# Designing a nanobody against a Thermococcaceae endonuclease

Target, an endonuclease from Thermococcaceae: MKVKTLTRELVTLATDLGLEAVPEYRTGDGTRIDVAVLKDGEKLLAIELENSYKWIRQRIVYNIVKASRAGFPELWIVYPFQAPSLGWIEEYAEELDVSISILKPEELKRALACF

Starting nanobody (both chains are numbered sequentially): QVQLQESGGGLVQAGGSLTLSCAVSGLDFSKYNMGWFRQAPGKEREFVAAIRRNGRNTYYTDSVKGRFTISRDNAKNTVFLQMNSLKPEDTAVYYCAADRRSSYVGILYFGELDYWGQGTQVTVSS

All structures and outcomes below were predicted computationally, and none has been tested in the laboratory.

## R100G and Y104M

The first step changed the binder's Arg100 and Tyr104, in CDR3, which grazed the target's Glu90 and Ser101, respectively. Predicted binding was sharply reduced, and the starting sequence remained the working design. The variant had no reliable placement on the target. Such light contacts do not explain this, though glycine may have loosened the loop.

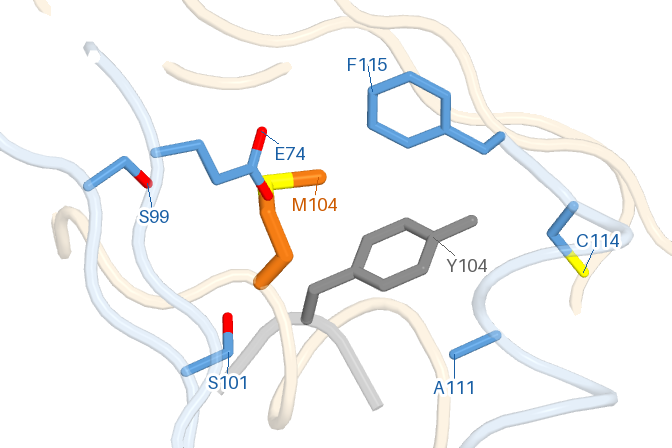
Y104M with target Glu74, Ser101 and Phe115, showing the old side chain in gray, the new one in orange and target residues in blue. The close-ups each come from a single predicted structure, whose polar contacts are dashed; the discussion ignores those that don't recur across predictions.

## R52Y and L108Y

The binder's Arg52, in CDR2, formed a salt bridge with target Glu74, lay against Ser99 and hydrogen-bonded to Ser101. Leu108 in CDR3 had no consistent contact. The pair of tyrosines badly underperformed in silico and was dropped. No convincing complex emerged, possibly because tyrosine cannot supply the positive charge that matched Glu74.

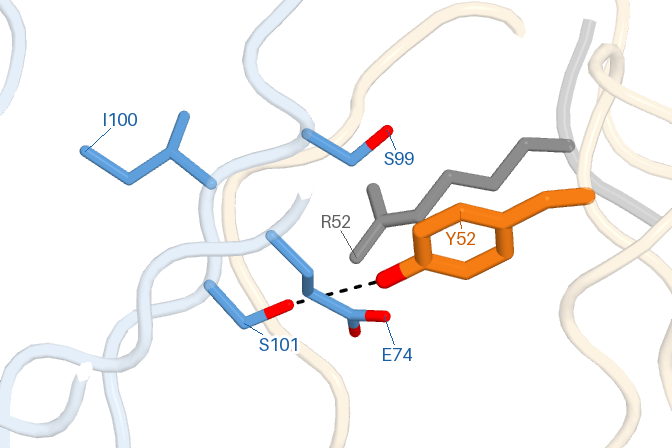
R52Y with target Glu74, Ser99 and Ser101.

## N57R and Y104V

Asn57 in CDR2 hydrogen-bonded to the target's Glu74 and Ser99, while the binder's Tyr104 brushed target Ser101. Predicted binding was essentially unchanged, so the working design stayed.

Arg57 made a salt bridge with target Glu74 and packed against Phe115, and Val104 rested on target Ser101 and Leu103. These gains may have been offset by losses elsewhere, including the backbone hydrogen bond between binder Tyr60 and target Cys114.

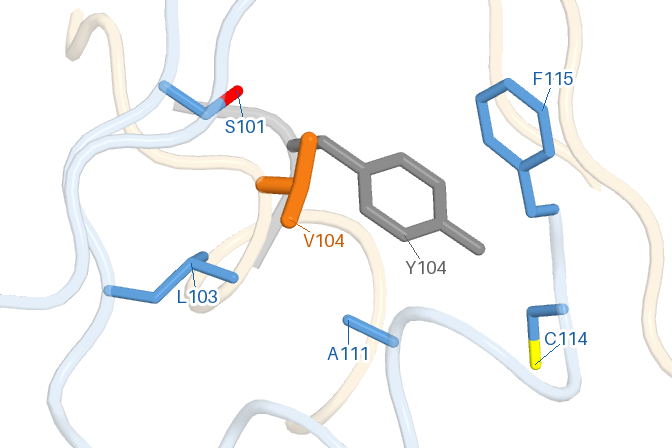
Y104V with target Ser101 and Leu103.

## R52H and Y59N

This step replaced the binder's Arg52, the partner of target Glu74, together with Tyr59, which hydrogen-bonded to the same glutamate and packed against it and Phe115. By the model, the variant was far less likely to bind, and it was discarded. It found no dependable pose. Histidine is short and mostly neutral, and asparagine lacks a ring for packing, so either could have been responsible.

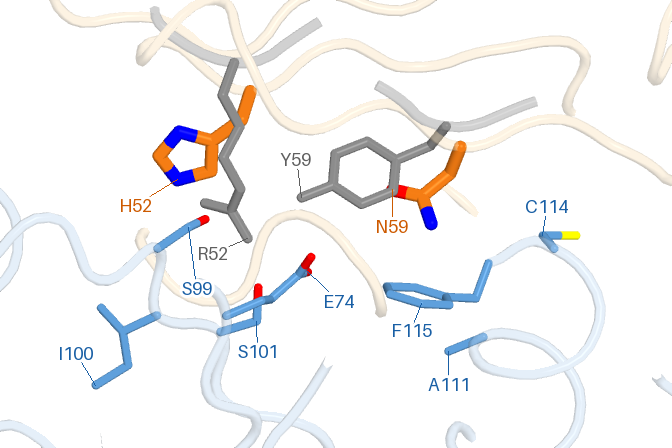
R52H and Y59N with target Glu74, Ser99 and Phe115.

## R56K and N57Q

In CDR2, Arg56 formed a salt bridge with the target's Asp97, and Asn57 hydrogen-bonded to the target's Glu74 and Ser99. Predicted binding improved, and the variant became the working design.

Lys56 preserved the salt bridge, suggesting that either positive side chain can serve there. The longer Gln57 only skimmed target Pro73, Glu74 and Ser99, so the contacts do not account for the gain.

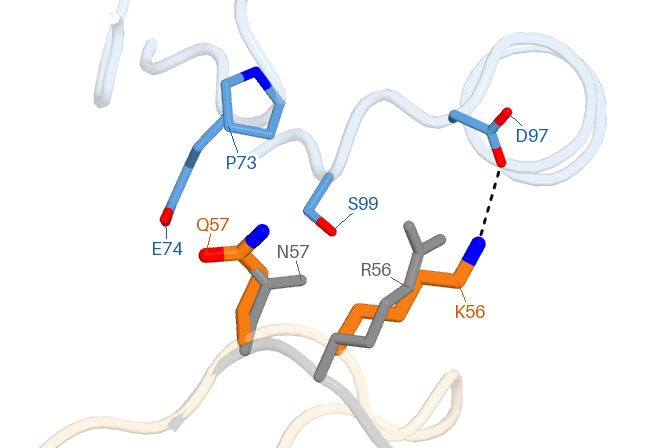
R56K and N57Q with target Pro73, Glu74, Asp97 and Ser99.

## Y104I and V105G

In the updated complex, the binder's Tyr104 lay against target Ala83, and Val105 against target Ser101 and Leu103. Changing both was computed to be favorable, and the pair was carried forward.

Ile104 made a backbone hydrogen bond to target Ser101, while Gly105 hardly reached Leu103. The binder's Ser102 and Ser103 gained packing on target Glu90 and Ser101, respectively. A slimmer, more flexible CDR3 may have settled more easily against the target's strand.

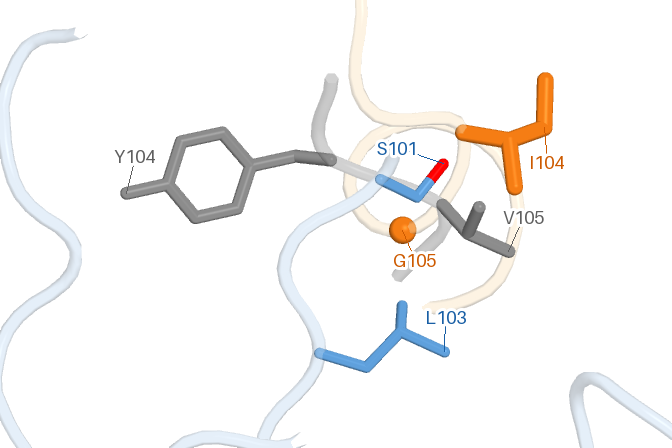
Y104I and V105G with target Ser101 and Leu103, the old binder overlaid on the new pose.

## R52W and Y59R

The binder's Arg52 and Tyr59 both engaged target Glu74, with the tyrosine now also resting on Cys114 and Phe115. The changes were computed to be strongly unfavorable and were not kept.

Trp52 contacted only target Ser99. Arg59 took over the salt bridge to Glu74 but lost Cys114, and binder Tyr109 lost its hydrogen bonds to the target backbone. Relocating the positive charge apparently could not replace the original arrangement.

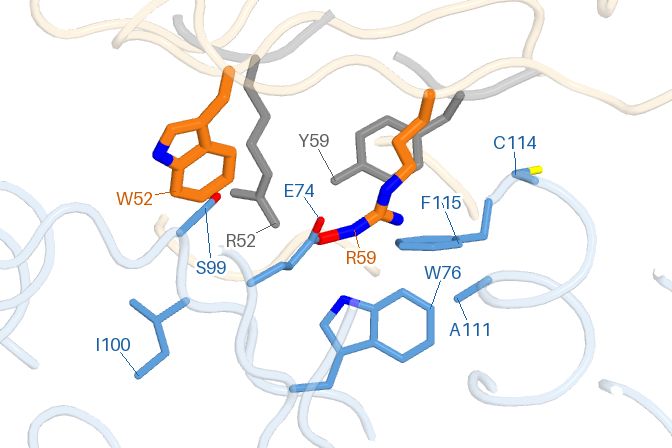
R52W and Y59R with target Glu74, Ser99, Cys114 and Phe115.

## R53K and L108H

Arg53 in CDR2 formed salt bridges with Glu90 and Glu94 on a target helix. The binder's Leu108 now packed on target Ala111 and Cys114, and its backbone hydrogen-bonded to Arg110. This variant underperformed the working design in silico and was set aside.

Lys53 still paired with the glutamates, but His108 retained only Ala111, and neighboring Tyr109 lost its hydrogen bonds to the target backbone. A polar ring may suit this nonpolar patch poorly, although the lysine could also have contributed.

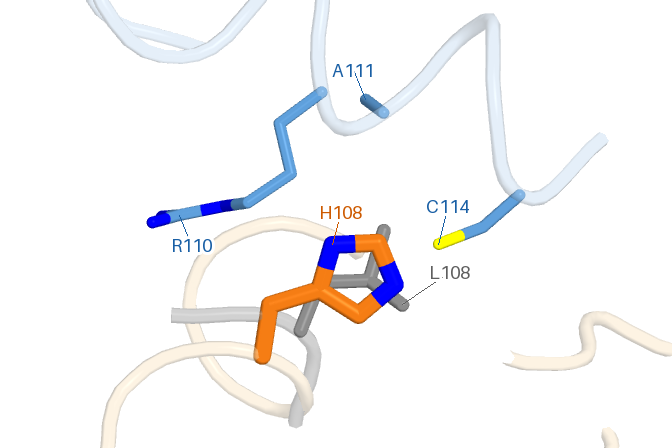
L108H with target Arg110, Ala111 and Cys114.

## Y59W and F110H

The binder's Tyr59 spanned target Glu74, Cys114 and Phe115, whereas Phe110 in CDR3 had no lasting contact. Predicted binding fell steeply, and neither change was adopted.

His110 gained a hydrogen bond to target Glu107, but Trp59 touched only Cys114. The larger ring may have fitted poorly, or Phe110 may have been supporting its own loop.

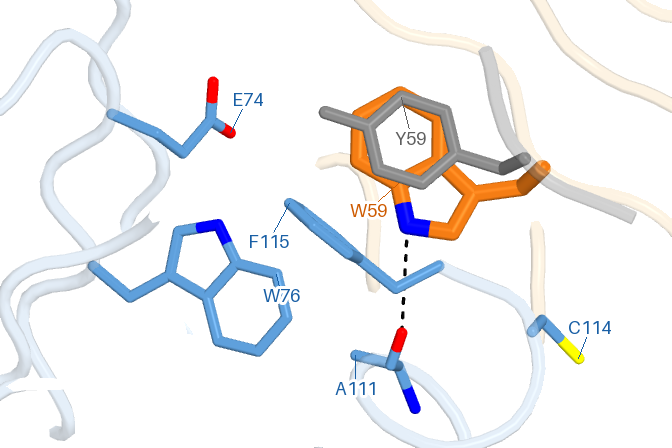
Y59W with target Glu74, Cys114 and Phe115.

## R52L and Y109N

Here the binder's Arg52, which linked target Glu74, Ser99 and Ser101, was changed along with Tyr109 in CDR3. That tyrosine packed on target Glu107 and Arg110 and hydrogen-bonded to the backbone of Glu107 and Ala111. The model made this variant less likely to bind, so the working design stood.

Leu52 made no stable contact, Asn109 only grazed target Arg110, and binder Arg53 lost its salt bridge to target Glu94. Both replacements probably lacked the reach of the originals, and leucine also lacked the charge.

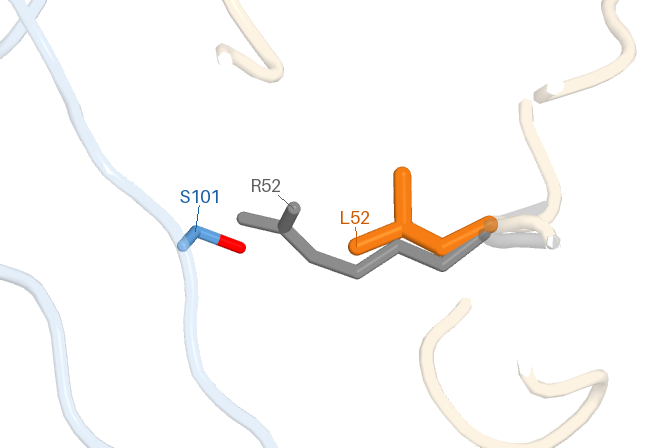
R52L with target Ser101, the old binder overlaid on the new pose.

## Y59M and S102A

The binder's Tyr59 hydrogen-bonded to target Glu74 and covered Cys114 and Phe115. Ser102 in CDR3 hydrogen-bonded to target Glu90 and packed against it. Predicted binding was reduced, and the pair was dropped.

Met59 spread over target Trp76, Ala111, Cys114 and Phe115 but left Glu74. Ala102, having no hydroxyl, only packed on Glu90. The broader nonpolar contact apparently did not compensate for losing the ring, the serine's hydrogen bond, or both.

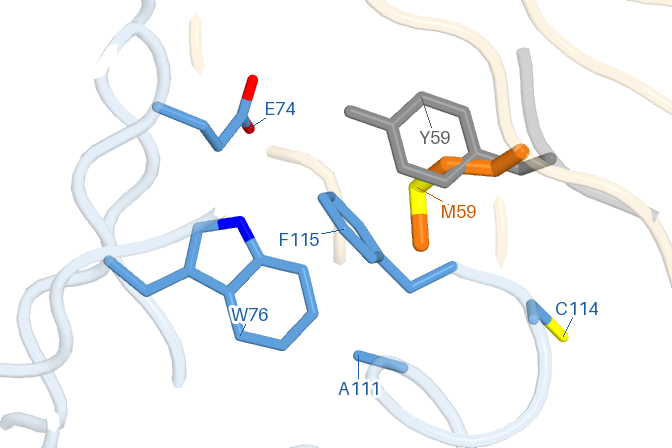
Y59M with target Trp76, Ala111, Cys114 and Phe115.

## Q57M and T58D

In CDR2, Gln57 lightly touched the target's Glu74, and Thr58 the target's Cys114. The variant fell far short of the working design in silico and was discarded.

Met57 packed on target Glu74 and Phe115, while Asp58 had no regular partner. The contacts leave so large a drop unexplained, though a new negative charge near Glu74 could be costly.

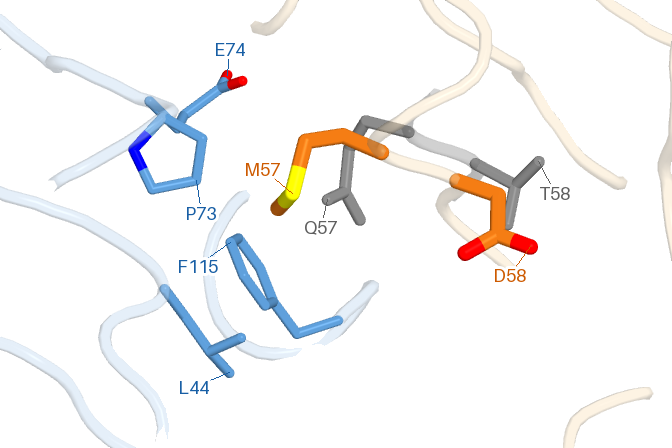
Q57M and T58D with target Pro73, Glu74 and Phe115.

## Y59F and I104S

The binder's Tyr59 hydrogen-bonded to target Glu74 and packed on it, Cys114 and Phe115. Ile104 made a backbone hydrogen bond to target Ser101. By the model, the variant was more likely to bind, and it became the working design.

Phe59 kept Cys114 and Phe115, suggesting that the ring mattered more than the hydroxyl. Ser104 just brushed target Ile102. Binder Lys31 gained a salt bridge to target Glu94, and Gln57 settled on target Pro73 and Glu74, although binder Ser103 lost contacts. Neither change can be credited alone.

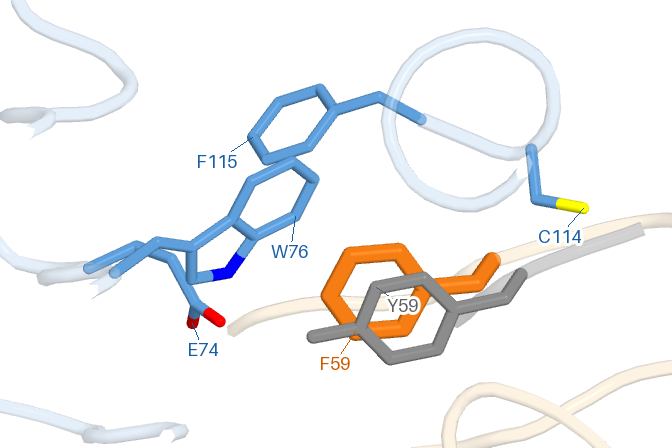
Y59F with target Glu74, Cys114 and Phe115.

## S30A and R100K

Ser30 in CDR1 and Arg100 in CDR3 made only glancing contact with the target's Glu94 and Glu90, respectively. These conservative changes were computed to be highly unfavorable and were not kept. No trustworthy pose remained. Since R100G had also accompanied a lost pose, Arg100 may help shape CDR3, but it was never changed alone.

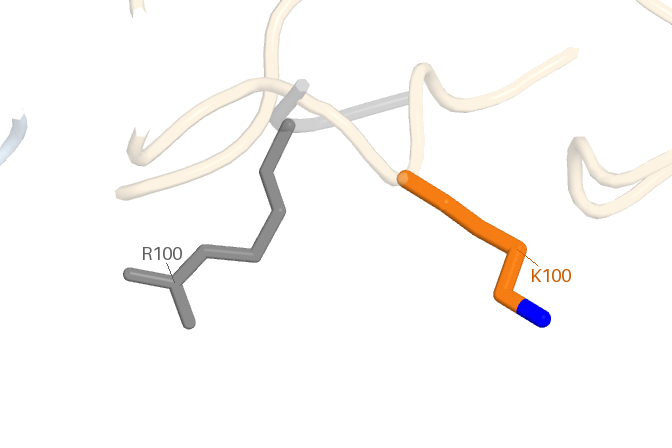
R100K overlaid on the earlier design's pose, with no target residue close enough to draw.

## S103F and L108I

In CDR3, Ser103 skimmed the target's Ala83, Pro84 and Ile102, and Leu108 now lay against the target's Trp76. Predicted binding was greatly reduced, leaving the working design in place. The model could not position the variant with confidence. Phenylalanine may have crowded the interface, or isoleucine's branching near the backbone may have disturbed the loop.

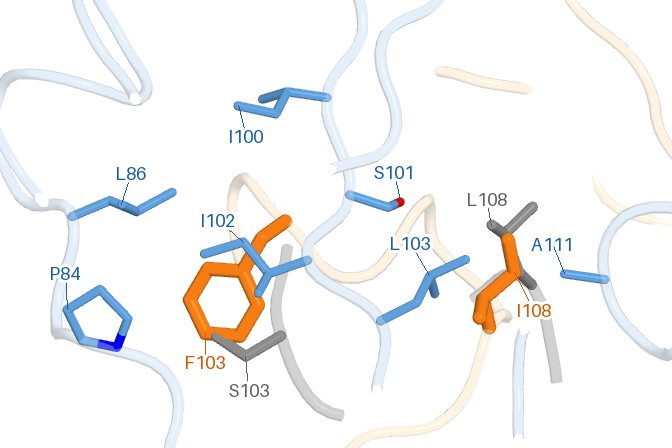
S103F and L108I with target Pro84, Ile102 and Ala111, the variant overlaid on the earlier design's pose.

## The final design

The best design carried R56K, N57Q, Y59F, Y104S and V105G. It far outperformed the starting nanobody in silico, with a confidently predicted interface.

Final sequence: QVQLQESGGGLVQAGGSLTLSCAVSGLDFSKYNMGWFRQAPGKEREFVAAIRRNGKQTFYTDSVKGRFTISRDNAKNTVFLQMNSLKPEDTAVYYCAADRRSSSGGILYFGELDYWGQGTQVTVSS

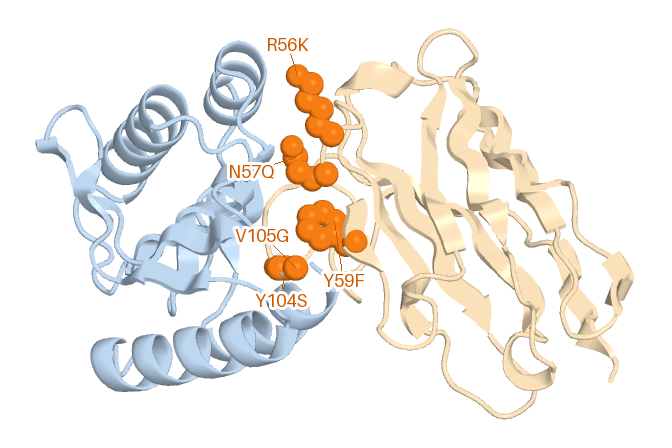
The final complex, with the target in pale blue, the binder in pale orange and side chains that differ from the start as orange spheres.

## What this target wants from a binder

The predictions favor positive side chains facing the target's acidic residues: binder Arg52 at Glu74, Arg53 at Glu90, Lys56 at Asp97 and Lys31 at Glu94. Every variant that replaced Arg52 fared worse.

At the target's Cys114 and Phe115, they favor a medium-sized aromatic ring at binder position 59, supported by framework Phe47, Tyr60 and Lys65. Binder Gln57 fits beside target Pro73 and Glu74.

In CDR3, the favored pattern has small residues at 102 through 105, with Ser102 hydrogen-bonding to target Glu90 and the backbone of the Ile100–Ile102 strand. Binder Leu108 packs on target Trp76, and Tyr109 on Glu107.

Because all changes came in pairs, the cautions are tentative. The predictions argue against replacing the binder's Arg52, Arg100 or Leu108, shrinking Tyr109, placing an acid at 58, or putting a bulky side chain at 103 or tryptophan at 59.